# Reshaping a minibinder for the phosphatase KdsC

Our target was the bacterial enzyme 3-deoxy-D-manno-octulosonate 8-phosphate phosphatase, KdsC: MIRLLVLDVDGVLTDGGLFYGAEGEQLKRFNVRDGLGIKLLQQAGVTVAIVSGRASPALARRAAELGITELHGGVGDKATVLASLQSRLGIAPAETAAMGDDLPDLALFAGAALRIAPADAEPELIAAAHLVTPRAGGHGAVRDAAQHILMLNGDGDIATRPAALHG

We started from this 89-residue minibinder: SEADGTEYDIRESDSLAEKSFAITLNQVAARLRNGEGSPARDAAYLLGNLERARPILPEEGSTNARIYRFLDALERRFGPELDAARRAR

Modelled complex:
Amino acid sequence: MIRLLVLDVDGVLTDGGLFYGAEGEQLKRFNVRDGLGIKLLQQAGVTVAIVSGRASPALARRAAELGITELHGGVGDKATVLASLQSRLGIAPAETAAMGDDLPDLALFAGAALRIAPADAEPELIAAAHLVTPRAGGHGAVRDAAQHILMLNGDGDIATRPAALHG
Amino acid sequence: SEADGTEYDIRESDSLAEKSFAITLNQVAARLRNGEGSPARDAAYLLGNLERARPILPEEGSTNARIYRFLDALERRFGPELDAARRAR
């Protein structure tokens, strides 16, 4: 049973585009389908955490909106952060899914029993994944992952809930 | 629902990876049976998952036999879609 989903952000929750202005990255484009998928996972008792090499006010705002309390931005060593998170939550690697799109995310895969890559992930991640989502990063890939985890946990009936949740 | 042999059997003893693979295959096969979405994309996605499964699943005789039985059932029902996907490669 999967109890934790760890997400990268750029190329997973987003399409990997960076919106720079004179003060650096100020915007990120998220997808509402992914938001609903995350909320459905949380309703089923799955913890959703973010481990990203970047920090941004946009990410912090979106995470807060989705009730994601485990937001770890600006991370250099994703494997150590994941291991620390698992220890603090009492969640084993055997109960962990990780979703990533590029080489730094192999560190997340190393600590997860279920390895997930979006459709447009780099070849190394696709080759190592158990699931490659039908949709691309920032275009519903996390919603695909959420539905898969719900099915895997025997919570498939949650995916048919009325549209009362906001993504 | 009418699976017509196009449903991959999930066993309680299957590993997490095998269960995940089976869920993916069953979802795609269900879309093909129901005429939902794009048959060409779904067939290509199905073939890609079958190709990826061999290197990352445990090498057991029963796992390989289950993959071949499932593919055989898919060929009977969705042969044209699978042939089209192979030709597009």

All structures and binding outcomes here were computed predictions, and none was measured in an experiment.

Let's look at the site. On the binder's first helix, Leu16 and Ile23 covered a largely hydrophobic patch formed by target Ala113, His148, Met151 and Leu152. Binder Ser20 hydrogen-bonded to target His148, and binder Ala17 touched target His130. From the binder's second helix, Tyr45, Arg52 and Ile56 met the target stretch between Ile126 and Pro134.

Each trial made replacements in the best binder so far, which we'll call the parent.

## Trial 1: Ser20Gly/Gln27Arg

When Ser20Gly/Gln27Arg was introduced into the parent, predicted binding declined sharply. Binder Ser20 had hydrogen-bonded to target His148, while binder Gln27 had only grazed target His148 and Met151. The variant could not be placed reliably. Glycine removes the hydroxyl and tends to loosen helices, and arginine adds bulk and charge, but we can't separate their effects.

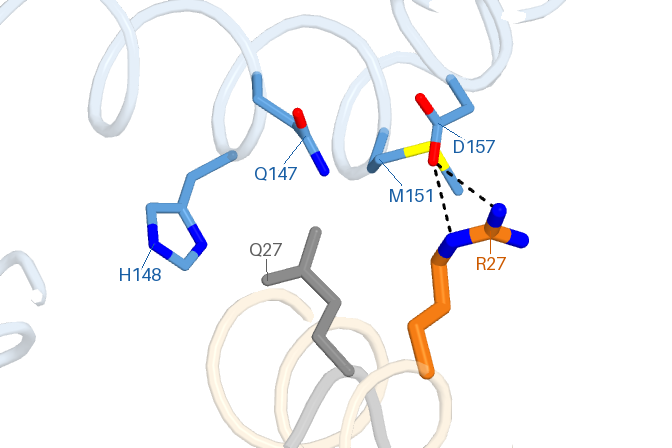
Gln27Arg is shown with the old side chain in gray, the new one in orange, and target Gln147, His148, Met151 and Asp157 in blue. Here and below, any dashes link polar atoms that lie close in one sampled model; a bond that most other predictions lack is treated as absent in the text.

## Trial 2: Ser38Asp/Tyr45Ile

Predicted affinity following Ser38Asp/Tyr45Ile turned out higher, and this became the parent. Binder position 38, in a loop, made no lasting target contact before or after. Isoleucine at 45 gave up tyrosine's hydrogen bond to the target Val132 backbone and its packing against target Pro134.

Elsewhere, binder Phe21 settled against target His130 and binder Arg52 gained a hydrogen bond to the target Ala129 backbone, while binder Leu16 left target Ala113 and Leu152. That trade may explain the gain, though neither replacement can be credited alone.

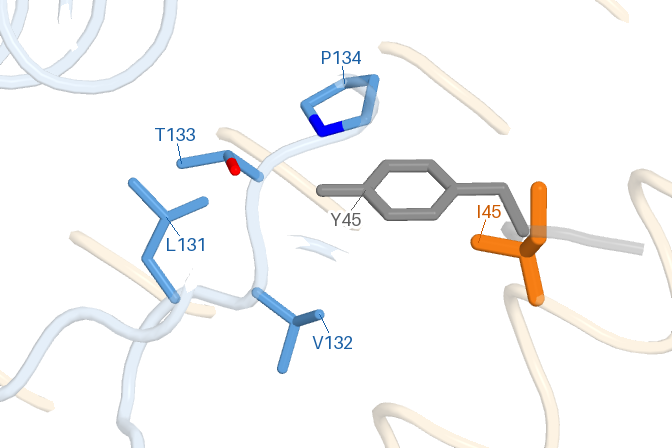
Tyr45Ile is shown with target Leu131, Val132, Thr133 and Pro134.

## Trial 3: Arg52Met

Following Arg52Met, the binder was predicted to bind far more weakly. The arginine had lain against target Ile126, Ala127 and Val132 while hydrogen-bonding to the Ala129 backbone. With methionine, no convincing complex emerged. Methionine keeps a long, flexible chain but cannot donate that bond, suggesting that arginine's polar tip mattered.

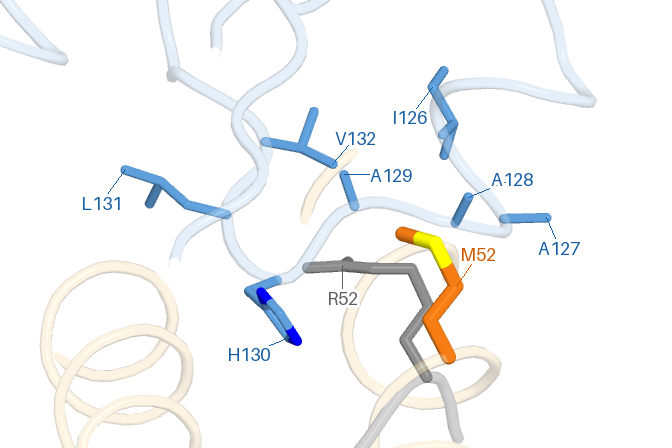
Arg52Met is shown with target residues Ile126 through Val132.

## Trial 4: Phe21Ser

Relative to the parent, Phe21Ser made a poorer predicted binder. The first-helix ring had rested on target His130, whereas serine, probably too short, held no steady contact. Binder Arg52 also lost its backbone hydrogen bond, and the return of binder Leu16 to target Ala113 and Leu152 apparently did not compensate.

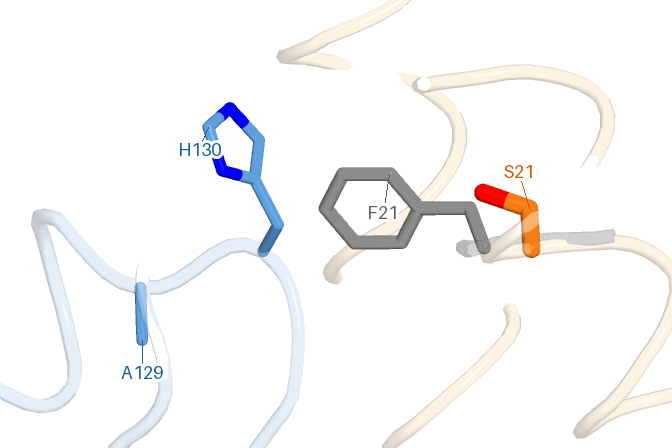
Phe21Ser is shown with target Ala129 and His130.

## Trial 5: Lys19Glu

The Lys19Glu variant was modelled as a much worse binder than the parent. The first-helix lysine had leaned on target Leu152; glutamate hardly reached it, and the binder shifted. A shorter hydrocarbon stem may have hurt, as may a negative charge near target Asp155.

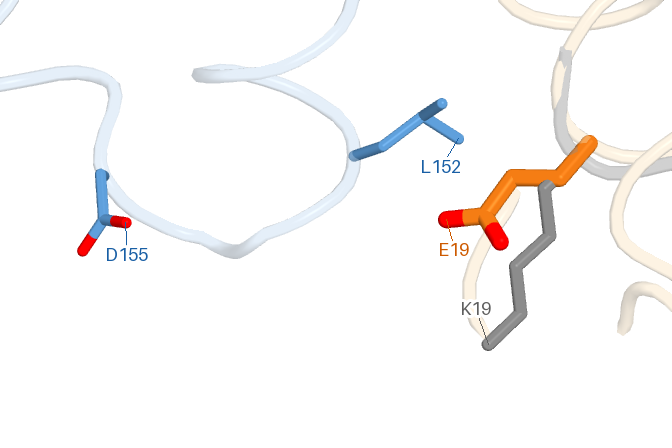
Lys19Glu is shown with target Leu152 and Asp155.

## Trial 6: Ile23Lys

When Ile23Lys entered the parent, predicted binding declined. Isoleucine had nestled against target His148, Met151 and Leu152. The binder now sat differently, with lysine touching target Gln147 and Met151 and forming a salt bridge to Asp157. That ion pair seemingly could not repay the loss of the original hydrophobic fit.

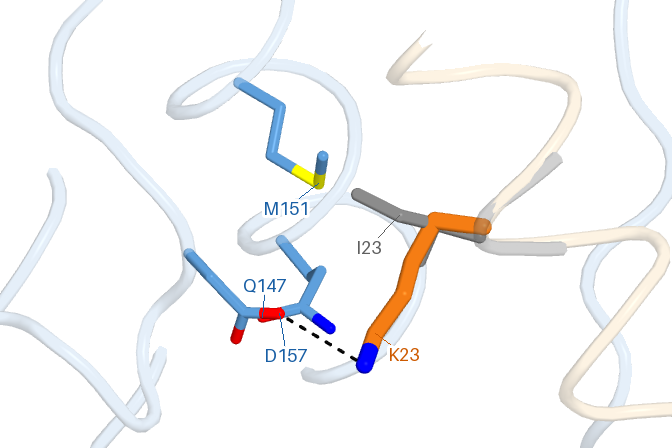
Ile23Lys is shown with target Gln147, Met151 and Asp157, the old binder overlaid on the new pose.

## Trial 7: Phe21Arg

Computed affinity following Phe21Arg turned out far lower. Phenylalanine had covered target His130, and with arginine the binder found no dependable position. Although arginine has a flat end, its charge and flexibility probably made it a poor substitute for an aromatic ring.

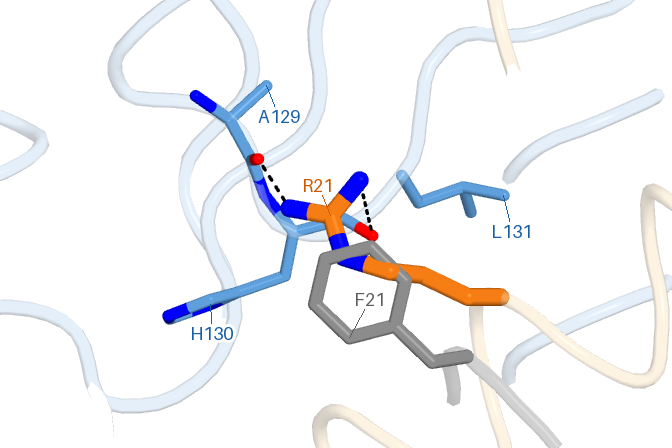
Phe21Arg is shown with target Ala129, His130 and Leu131.

## Trial 8: Glu12Tyr/Lys19Trp

Following Glu12Tyr/Lys19Trp, the binder was expected to bind much more weakly. Its loop residue Glu12 had made no stable target contact, while its Lys19 had rested on target Leu152. The variant's placement was uncertain. Tryptophan may have been too bulky there, but either replacement could have been responsible.

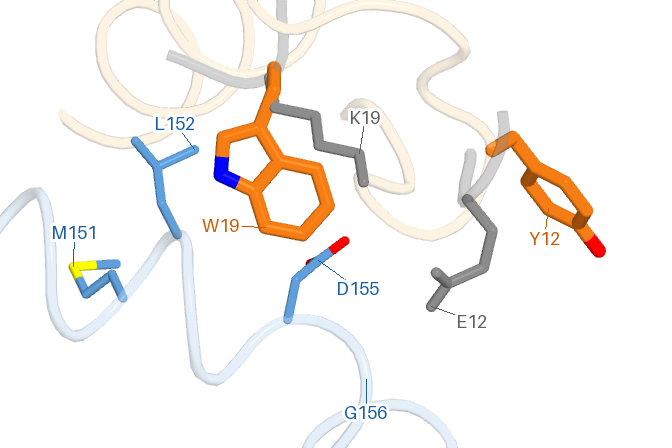
Glu12Tyr/Lys19Trp is shown overlaid on the parent's pose, with target Met151, Leu152, Asp155 and Gly156.

## Trial 9: Leu16Lys

Relative to the parent, Leu16Lys made a far poorer binder in the prediction. Leucine had touched target Ile2, and lysine left no trustworthy bound arrangement. The likely reason was the cost of bringing a charge onto a hydrophobic surface.

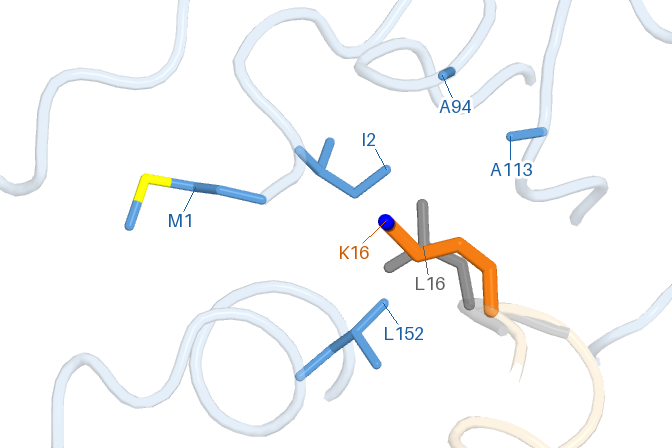
Leu16Lys is shown with target Met1, Ile2, Ala94, Ala113 and Leu152.

## Trial 10: Phe21Lys

The Phe21Lys variant was a worse predicted binder than the parent. Lysine only brushed target His130, where the ring had packed. As with serine, binder Arg52 lost its backbone hydrogen bond and binder Leu16 gained contacts, here with target Ala113, Leu114 and Leu152. Length alone apparently could not replace the ring.

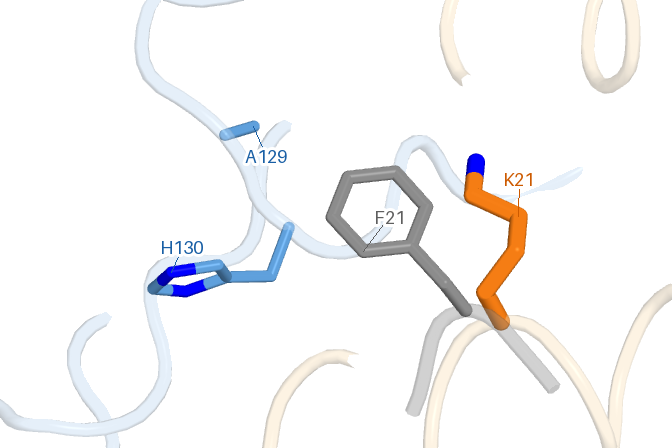
Phe21Lys is shown with target Ala129 and His130.

## Trial 11: Arg52Tyr

When Arg52Tyr was introduced, modelled binding fell steeply. Arginine's packing on target Ile126, Ala127 and Val132 and its bond to the Ala129 backbone gave way to an ill-defined complex. Tyrosine can donate a hydrogen bond, but it may have lacked the necessary geometry or charge.

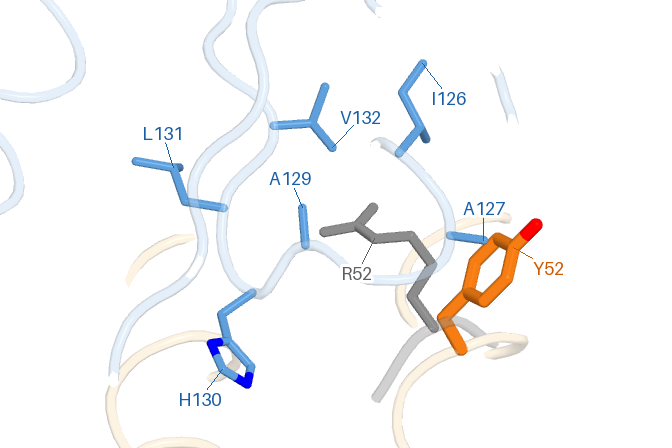
Arg52Tyr is shown overlaid on the parent's pose, with target Ile126, Ala127 and Ala129 through Val132.

## Trial 12: Ala17Ser/Thr24Trp

Predicted affinity following Ala17Ser/Thr24Trp came out much lower. On the binder's first helix, Ala17 had touched target His130, and Thr24 had skimmed target Leu131 and His148. No reliable placement remained. Crowding by tryptophan was plausible, though serine's added polarity may also have contributed.

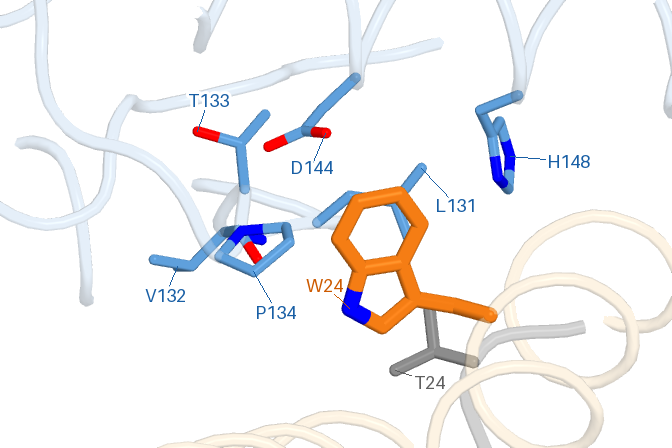
Thr24Trp is shown with target Leu131 through Pro134, Asp144 and His148.

## Trial 13: Ser20Asn

Following Ser20Asn, the binder was computed to bind far more weakly. Serine had both touched and hydrogen-bonded to target His148; with asparagine, the binding mode was unresolved. Asparagine can form hydrogen bonds too, so this spot probably needed a hydroxyl on a very small side chain.

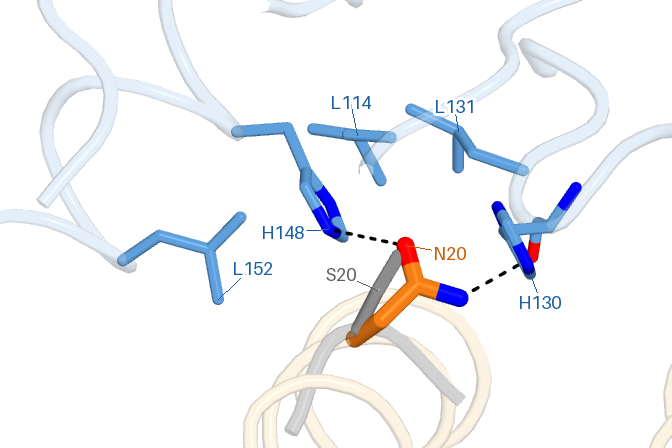
Ser20Asn is shown with target Leu114, His130, Leu131, His148 and Leu152.

## Trial 14: Thr24Ser

Relative to the parent, Thr24Ser made a much poorer predicted binder. Threonine had only grazed target Leu131 and His148, yet removing its methyl group left no credible complex. Such light contacts don't explain so large a loss.

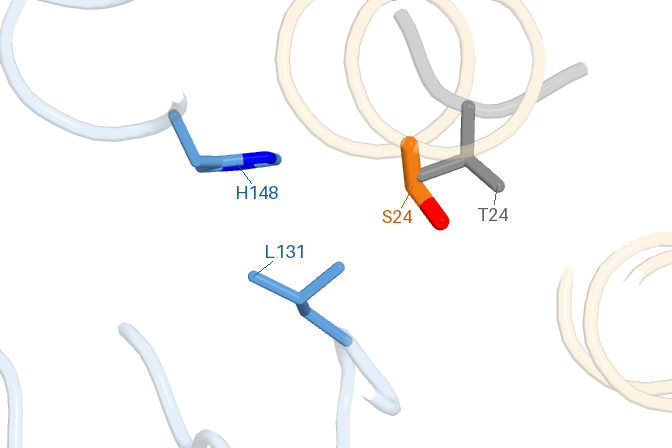
Thr24Ser is shown with target Leu131 and His148.

## Trial 15: Leu46Met

The Leu46Met variant was predicted to be a far better binder than the parent, and took its place. Neither side chain at this second-helix position held a contact with the target, but binder Ile56 gained packing against target Ala128. Flexible methionine may have adjusted how the helix sat, although the contacts explain little of the gain.

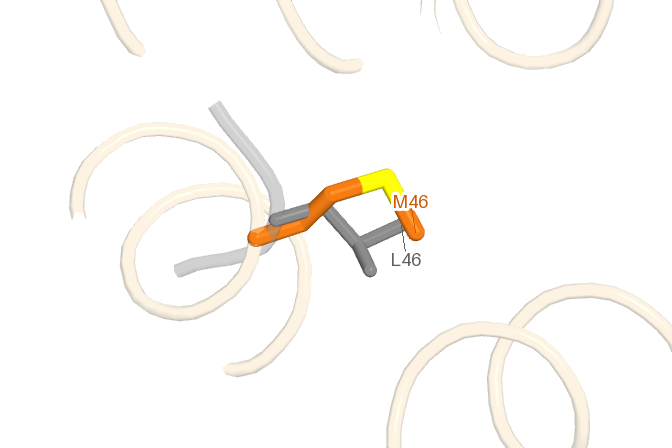
Leu46Met is shown, with no target residue near enough to draw.

## Trial 16: Thr24Leu

When Thr24Leu was introduced into the new parent, predicted binding declined greatly. Threonine had skimmed target Leu131 and His148, whereas leucine pressed against target Leu131 and Pro134. Notice that closer packing did not help. With smaller serine also disfavored, threonine's particular size and branched shape may have mattered.

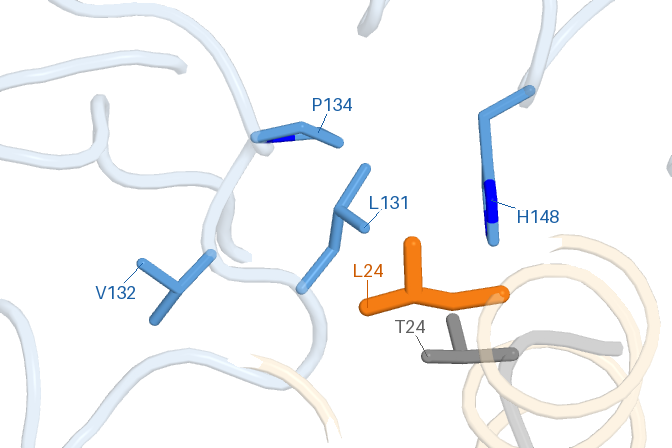
Thr24Leu is shown with target Leu131, Val132, Pro134 and His148.

## Trial 17: Ala65Pro

Computed affinity following Ala65Pro turned out higher, and the replacement was kept. This third-helix position had no persistent target contact before or after. However, binder Glu60 gained a salt bridge to target Arg115 and a hydrogen bond to target His130, while binder Ala17 lost its contact with that histidine. Proline restricts the backbone and may have helped orient nearby Glu60.

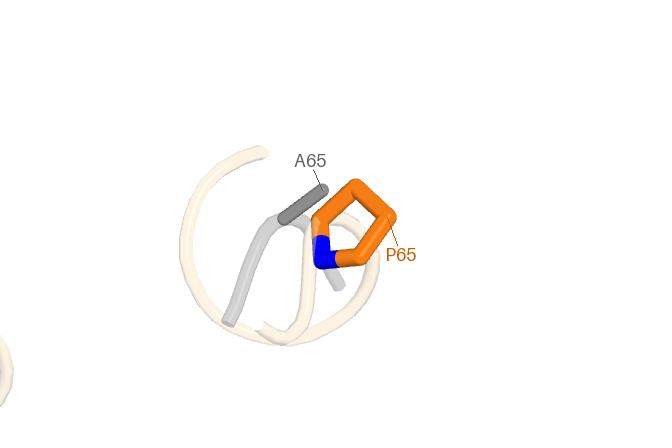
Ala65Pro is shown, with no target residue near enough to draw.

## The final design: Ser38Asp/Tyr45Ile/Leu46Met/Ala65Pro

The best design, predicted to bind far better than the start and with a confidently modelled interface, was: SEADGTEYDIRESDSLAEKSFAITLNQVAARLRNGEGDPARDAAIMLGNLERARPILPEEGSTNPRIYRFLDALERRFGPELDAARRAR

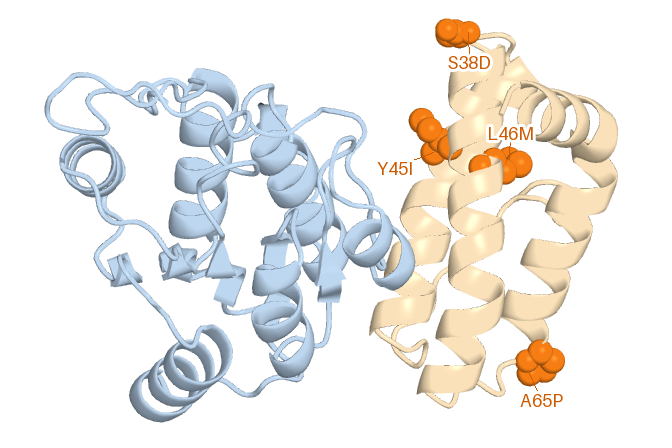
The final complex is shown with the target in pale blue, the binder in pale orange, and the Ser38Asp/Tyr45Ile/Leu46Met/Ala65Pro side chains as orange spheres.

So what did this target want? On the binder's first helix, the predictions favored hydrophobic Leu16 against target Ile2, Ala113, Leu114 and Leu152, and hydrophobic Ile23 against target His148, Met151 and Leu152. They also favored a small hydroxyl at binder position 20 for target His148 and an aromatic ring at 21 for target His130, with binder Lys19 and Thr24 left alone.

On the second helix, they favored arginine at 52, lying along target Ile126, Ala127 and Val132 and bonding to the Ala129 backbone. Binder Glu60 engaged target Arg115 and His130, and binder Arg41 bonded to the target Pro134 backbone, though neither position was varied.

The predictions disfavored positive charge at binder positions 16, 21 and 23, charge reversal at 19, resizing 20 or 24, and replacing Arg52. They favored preserving those side chains and tuning the surrounding scaffold, since none of the retained replacements made a steady target contact itself.